# Nanobody mutations against a Bacteroidota polyketide cyclase

The target is a polyketide cyclase from Bacteroidota, or possibly one domain of it.

Target sequence: MAFQISTSILINAPREKVWAIFSDFKAYPNWNPFIRSITGDLAVNKKFKAEIGTMKFSPTLKVFETNSELTWQGRLLFPGIFDGKHTFLLLENELGGTTFIQKEEFRGMLVPFLKKKLRTEIVAGFEDMNKKMKELVEQSEGK

Starting nanobody, numbered sequentially along the chain: QVQLVESGGGLVQPGRSLRLSCAASGYTVSDSLSAWYRQAPGKQRELVASINSNGSIYYADSVKGRFTISRDNGKNTVYLQMNSLKPEDTAVYYCNVGLHEYWGQGTQVTVSS

Structure prediction before any mutation:
Amino acid sequence: MAFQISTSILINAPREKVWAIFSDFKAYPNWNPFIRSITGDLAVNKKFKAEIGTMKFSPTLKVFETNSELTWQGRLLFPGIFDGKHTFLLLENELGGTTFIQKEEFRGMLVPFLKKKLRTEIVAGFEDMNKKMKELVEQSEGK
Amino acid sequence: QVQLVESGGGLVQPGRSLRLSCAASGYTVSDSLSAWYRQAPGKQRELVASINSNGSIYYADSVKGRFTISRDNGKNTVYLQMNSLKPEDTAVYYCNVGLHEYWGQGTQVTVSS
Repeated sequence: MAFQISTSILINAPREKVWAIFSDFKAYPNWNPFIRSITGDLAVNKKFKAEIGTMKFSPTLKVFETNSELTWQGRLLFPGIFDGKHTFLLLENELGGTTFIQKEEFRGMLVPFLKKKLRTEIVAGFEDMNKKMKELVEQSEGK
Repeated sequence: QVQLVESGGGLVQPGRSLRLSCAASGYTVSDSLSAWYRQAPGKQRELVASINSNGSIYYADSVKGRFTISRDNGKNTVYLQMNSLKPEDTAVYYCNVGLHEYWGQGTQVTVSS
């Protein structure tokens, strides 16, 4: 019982520049239209606090690979009923740019009942953040 | 009122070093990404180096290995150590904090024989 959403956007900058802005979590409340805050101890296998849309979560950080990947996993409702794994990937393309990917994998007993709503609302949120990331990173490449 | 005061620019010979400073007031430099940009005459402004709130650092390829960005939170100041300077590094250097929101006045760096 797994359901996956994936979005991507091409950012015309090297991964290191994308990562510098992406990993600047203290600044998220000032610009990020989807992830409103990320606070707490950002160490692998530690819980931290995230505010995404109108909801608050305490996910566990699973992967933190500079310039490459950030992955967390957490309960979106109750344990075992509705869980999510969120992955950010930065892939370097042949033109020296970065493909910025957001993935979410949903698991649990409620996934079949929420699938349509999750697809609509979550994709919109991912794409809003993706567009703002592109704007911020590419603004620093000139002017 | 946010103010950024850059200093440390000047005229130097190739191969020498300079250290730029950006002292901030009205804004805590560790609250967001801080950056150094440069703009040569007739060129677009380019990002040289950045350091974000959690210490993650970026350098442009043209300066990697020669320039070092750092931050002193106690002095609320961002630095750019520029070693092995080349004529191509000649530009006005600007400090930026708050993800493009606040900019310094610029300090001229000229590298010439």

All structures and effects on binding described here are computed predictions, not measurements.

## Trial 1: L99K

L99K, in CDR3, is strongly disfavored by the calculation. The binder's Leu99 makes only glancing contact with target Ile21, Asp24, Ala27 and Trp31, yet with lysine the complex cannot be modelled reliably. A charged side chain may fit poorly in these largely nonpolar surroundings. The starting sequence remains the working design.

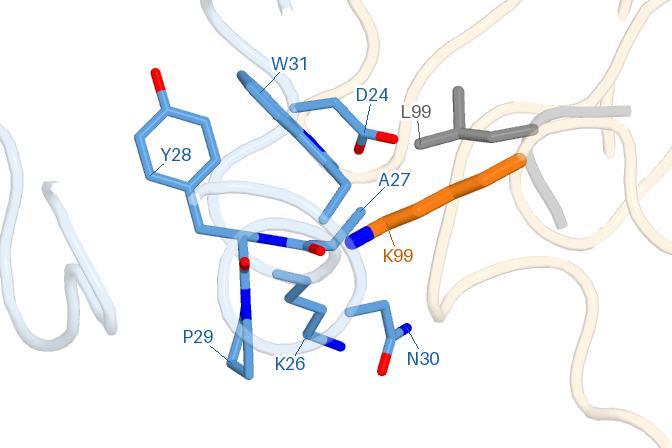
L99K overlaid on the earlier pose near target Asp24, Ala27 and Trp31, with the old side chain in gray, the new one in orange and target residues in blue. In every panel, a dashed line is a polar contact in that particular model; some don't hold up in repeat predictions, and the text doesn't count them.

## Trial 2: N54S

The CDR2 mutation N54S is predicted to strengthen binding substantially. Asparagine and serine both hydrogen-bond to the backbone of target Ser23, so the contacts do not explain the gain. The shorter serine may make this bond with less strain. N54S enters the working design.

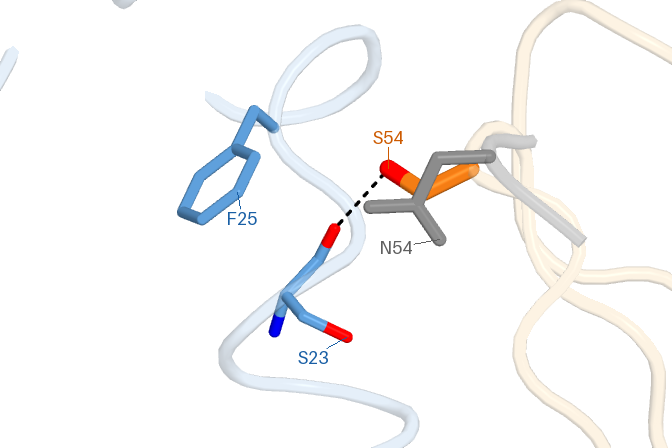
N54S beside target Ser23 and Phe25.

## Trial 3: H100P

A large loss of binding is predicted for H100P in CDR3. The binder's His100 rests against Gln139 and Ser140 on a helix near the target's C-terminus, whereas proline only grazes Gln139. The lost packing probably contributes, and proline may also constrain the loop. His100 is retained.

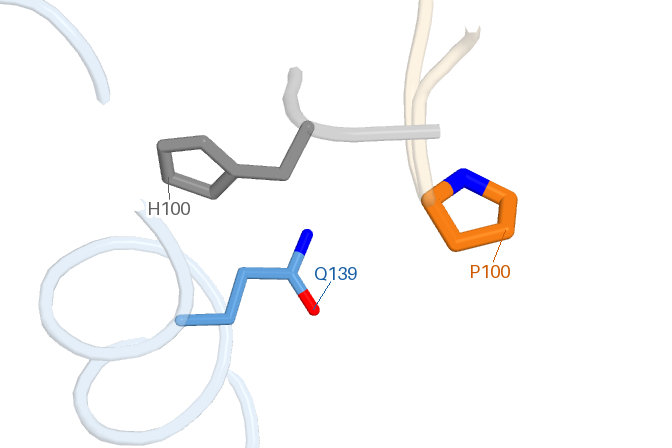
H100P near target Gln139, with the old binder overlaid on the new pose.

## Trial 4: H100D

H100D is predicted to be deleterious. Aspartate still lies against target Gln139 and forms a hydrogen bond with it, but gives up histidine's contact with Ser140. As with proline, the result suggests that spanning both helix residues matters, and the new bond evidently does not compensate. The working design is unchanged.

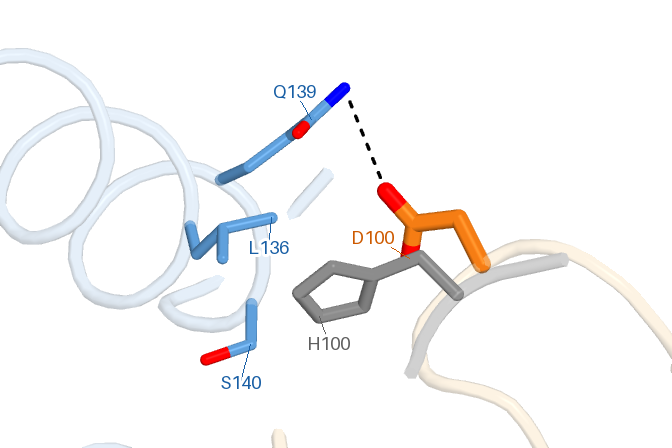
H100D with target Leu136, Gln139 and Ser140.

## Trial 5: Y58G

The calculation strongly disfavors Y58G in CDR2. The ring of the binder's Tyr58 lies against the helical target residues Glu16 and Lys17, whose side chains offer nonpolar stretches beneath their charged tips. Glycine makes no persistent contact with the target, and losing this packing probably accounts for the result. Tyr58 stays.

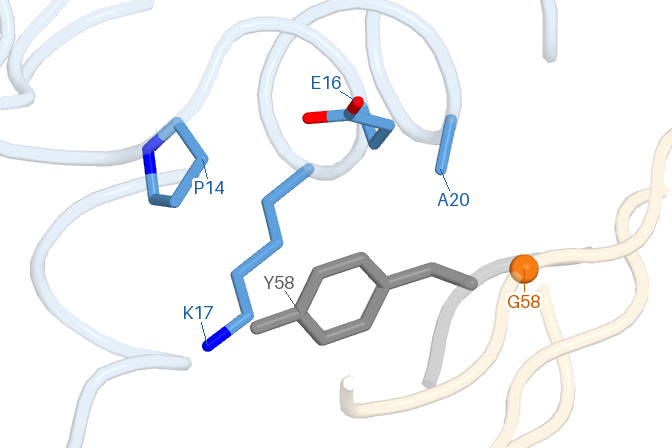
Y58G near target Pro14, Glu16, Lys17 and Ala20.

## Trial 6: D31S

In CDR1, D31S is predicted to weaken binding sharply. The binder's Asp31 forms a salt bridge with target Lys26, while the short, uncharged serine hardly reaches that residue. The charge pair thus appears to be an important part of the interface, and Asp31 is kept.

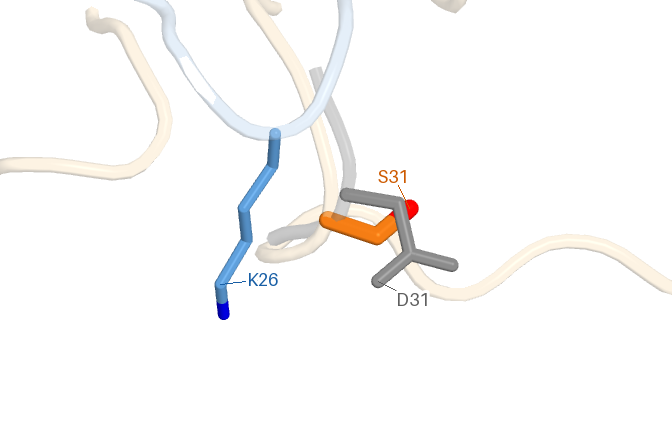
D31S opposite target Lys26.

## Trial 7: Y58Q

Y58Q is disfavored by the calculation. Glutamine only brushes target Glu16, Lys17 and Ala20, in place of tyrosine's packing against the first two. Elsewhere, the binder's Ser53 gains a hydrogen bond to the backbone of target Lys26. The penalty is smaller than with glycine, but a flexible amide seems a poor substitute for the broad aromatic ring. The mutation is not adopted.

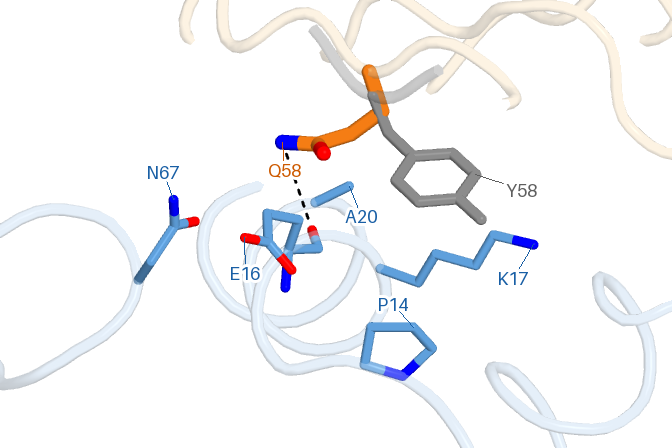
Y58Q near target Glu16, Lys17 and Ala20.

## Trial 8: S56N

S56N, in CDR2, is predicted to be beneficial. The binder's Ser56 lightly touches target Trp19 and Ser23, and the longer asparagine extends this loose contact to Ala20 and Thr66. Binder Ser53 also gains the hydrogen bond to the Lys26 backbone. Either change may help, although the same bond appeared with the disfavored Y58Q and so does not guarantee a gain. The working design now carries N54S and S56N.

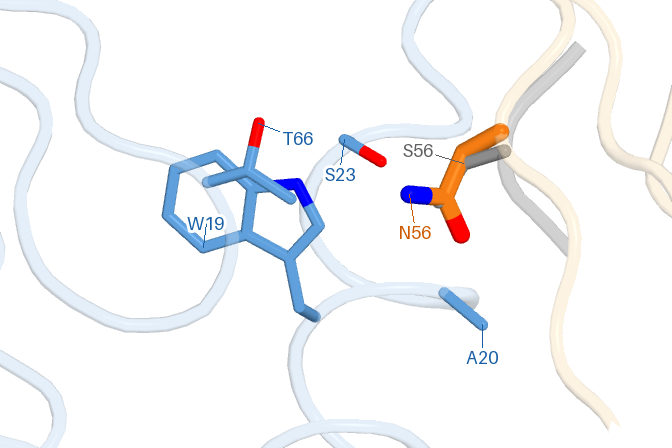
S56N among target Trp19, Ala20, Ser23 and Thr66.

## Trial 9: S53H

The CDR2 mutation S53H is predicted to be highly deleterious. The binder's Ser53 hydrogen-bonds to the target's loop residue Asp24 through both its backbone and its side chain, and also bonds to the Lys26 backbone. With histidine, no dependable binding arrangement emerges. The ring is probably too large for this close polar network. Ser53 is retained.

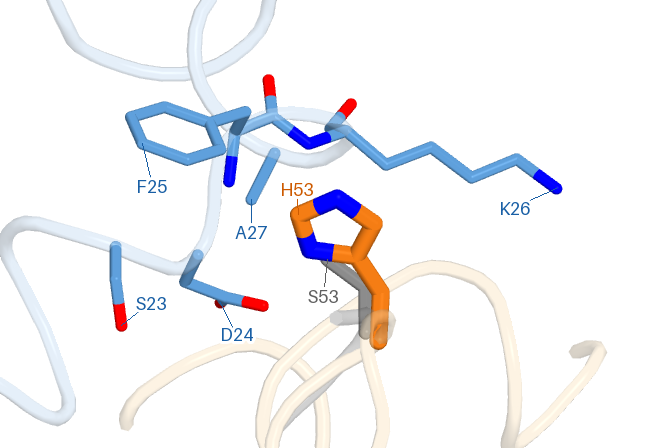
S53H overlaid on the earlier pose, near target Ser23, Asp24 and Lys26.

## Trial 10: S54D

Weaker binding is predicted for S54D. Serine's hydrogen bond to the backbone of target Ser23 gives way to faint contacts with Ser23, Asp24 and Phe25, and binder Ser53 loses its bond to Lys26. Unlike serine and asparagine, aspartate normally has no side-chain hydrogen-bond donor, and its charge may be repelled by Asp24. The working design keeps Ser54.

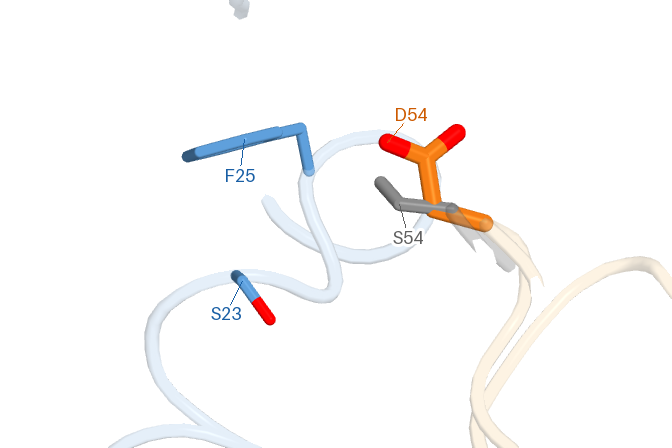
S54D beside target Ser23 and Phe25.

## Trial 11: N52F

N52F, in CDR2, is heavily disfavored by the calculation. The binder's Asn52 hydrogen-bonds to the backbone of target Ala20 and to Ser23, while resting against Asp24. The phenylalanine variant cannot be placed on the target with confidence. Its side chain can make neither bond and probably crowds the site. Asn52 stays.

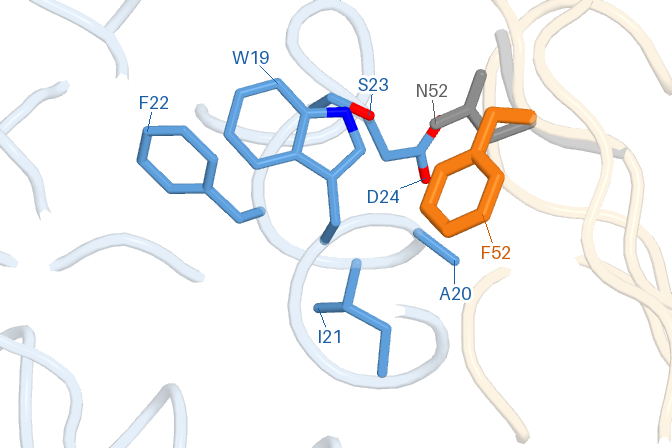
N52F overlaid on the earlier pose, near target Ala20, Ser23 and Asp24.

## Trial 12: S50V

For S50V in CDR2, the calculation predicts a marked weakening of binding. Serine and valine each make only marginal contact with target Ala20, but other binder residues shift. Leu33 loses its packing against Ala20, and Ser53 and His100 lose their hydrogen bonds to the backbones of target Lys26 and Leu136, respectively. The branched valine may disturb how the binder sits on the target. Ser50 is kept.

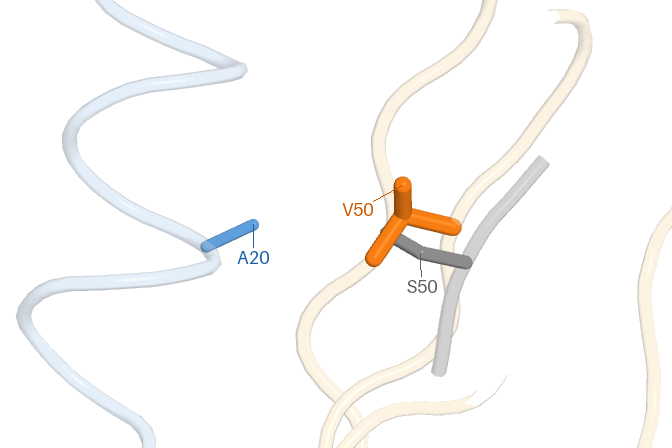
S50V next to target Ala20.

## Trial 13: S32R

The CDR1 mutation S32R is predicted to weaken binding severely. The binder's Ser32 only skims target Asp24 and Ala27, and with arginine the modelled complex is unreliable. Although arginine could in principle pair with Asp24, there may be too little room for it between the binder's interacting residues Asp31 and Leu33. The working design is unchanged.

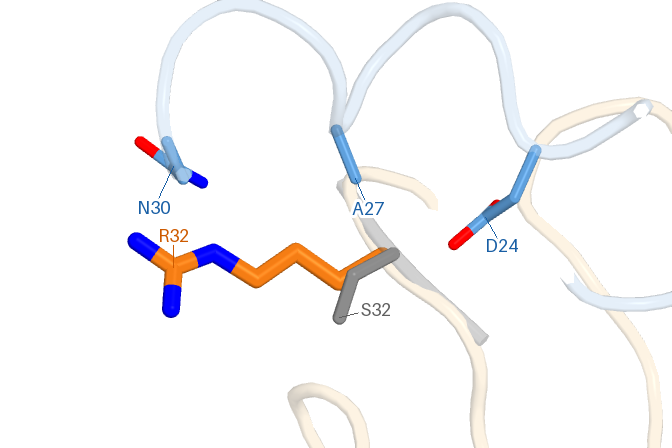
S32R overlaid on the earlier pose, near target Asp24, Ala27 and Asn30.

## Trial 14: Y58K

The calculation strongly disfavors Y58K. Tyrosine packs against target Glu16 and Lys17, whereas the lysine variant has no well-defined position on the target. Any attraction to Glu16 might be offset by repulsion from Lys17. Together with glycine and glutamine, this result points to a need for the ring's flat surface, and Tyr58 is retained.

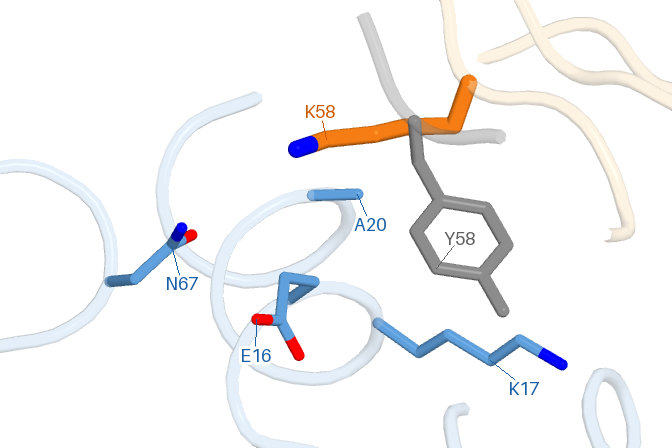
Y58K near target Glu16, Lys17 and Ala20.

## Trial 15: L33F

L33F, in CDR1, is predicted to be strongly deleterious. Like leucine, phenylalanine lies against target Ala20 and Ile21 and hydrogen-bonds through its backbone to Asp24, so the local contacts do not explain the loss. In CDR3, binder Leu99 gains packing against target Leu136, while His100 loses its bond to that residue's backbone. The larger ring may nudge CDR3 into a less favorable position. Leu33 stays.

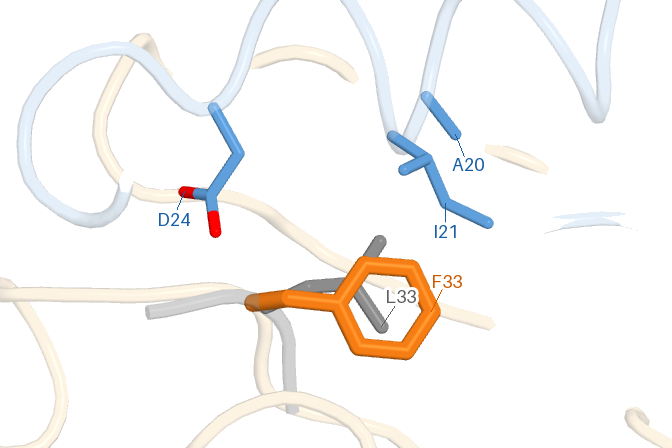
L33F against target Ala20, Ile21 and Asp24.

## Trial 16: S32H

A large reduction in binding is predicted for S32H. Serine sits in light contact with target Asp24 and Ala27, and histidine, like arginine, yields no trustworthy model of the complex. The two side chains differ in shape and usual charge, which suggests that bulk is the shared problem. Ser32 is kept.

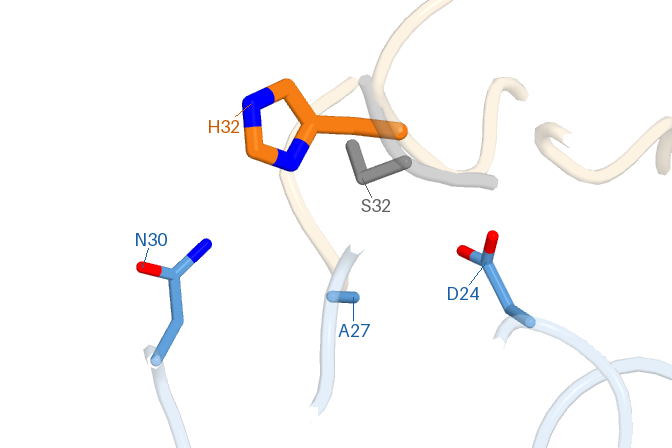
S32H near target Asp24, Ala27 and Asn30.

## Resulting design and target preferences

The best design carries N54S and S56N. It is predicted to bind much more strongly than the starting nanobody, and its interface is modelled with confidence.

Final sequence: QVQLVESGGGLVQPGRSLRLSCAASGYTVSDSLSAWYRQAPGKQRELVASINSSGNIYYADSVKGRFTISRDNGKNTVYLQMNSLKPEDTAVYYCNVGLHEYWGQGTQVTVSS

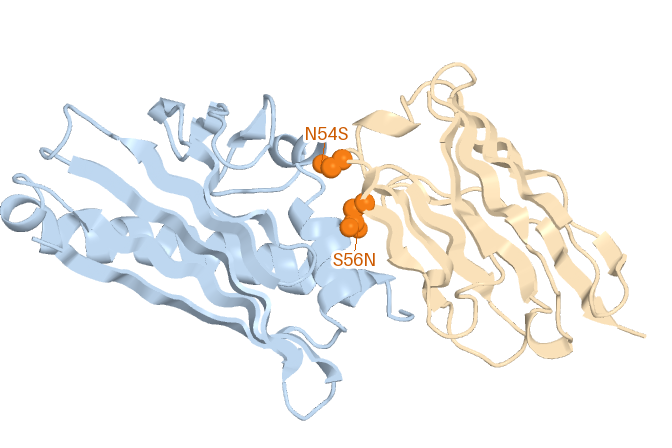
The whole final complex, with the target in pale blue, the binder in pale orange and the side chains changed from the start as orange spheres.

The predictions favor compact polar side chains in CDR2 that hydrogen-bond along the target from Ala20 to Lys26. Binder Asn52 engages Ala20 and Ser23, Ser53 engages Asp24 and Lys26, and position 54 bonds to the Ser23 backbone, with serine preferred to asparagine. At binder position 56, asparagine is favored over serine. An acidic residue at binder position 31 complements target Lys26.

Around this polar network, the predictions favor well-fitted packing. Binder Leu33 covers target Ala20 and Ile21, the aromatic Tyr58 lies on Glu16 and Lys17, Leu99 meets Trp31, and His100 spans Gln139 and Ser140 while bonding to the Leu136 backbone. The binder's framework residues Tyr37 and Leu47 contact target Ser140 and Lys17, respectively, but were not varied.

The calculation disfavors added bulk at binder positions 32, 33, 50, 52 and 53, aspartate at 54 and lysine at 99. It also disfavors losing the charge at 31 or the rings at 58 and 100. Even lightly contacting residues such as the binder's Ser32 and Ser50 appear to have little room to grow, so the predictions favor keeping them small.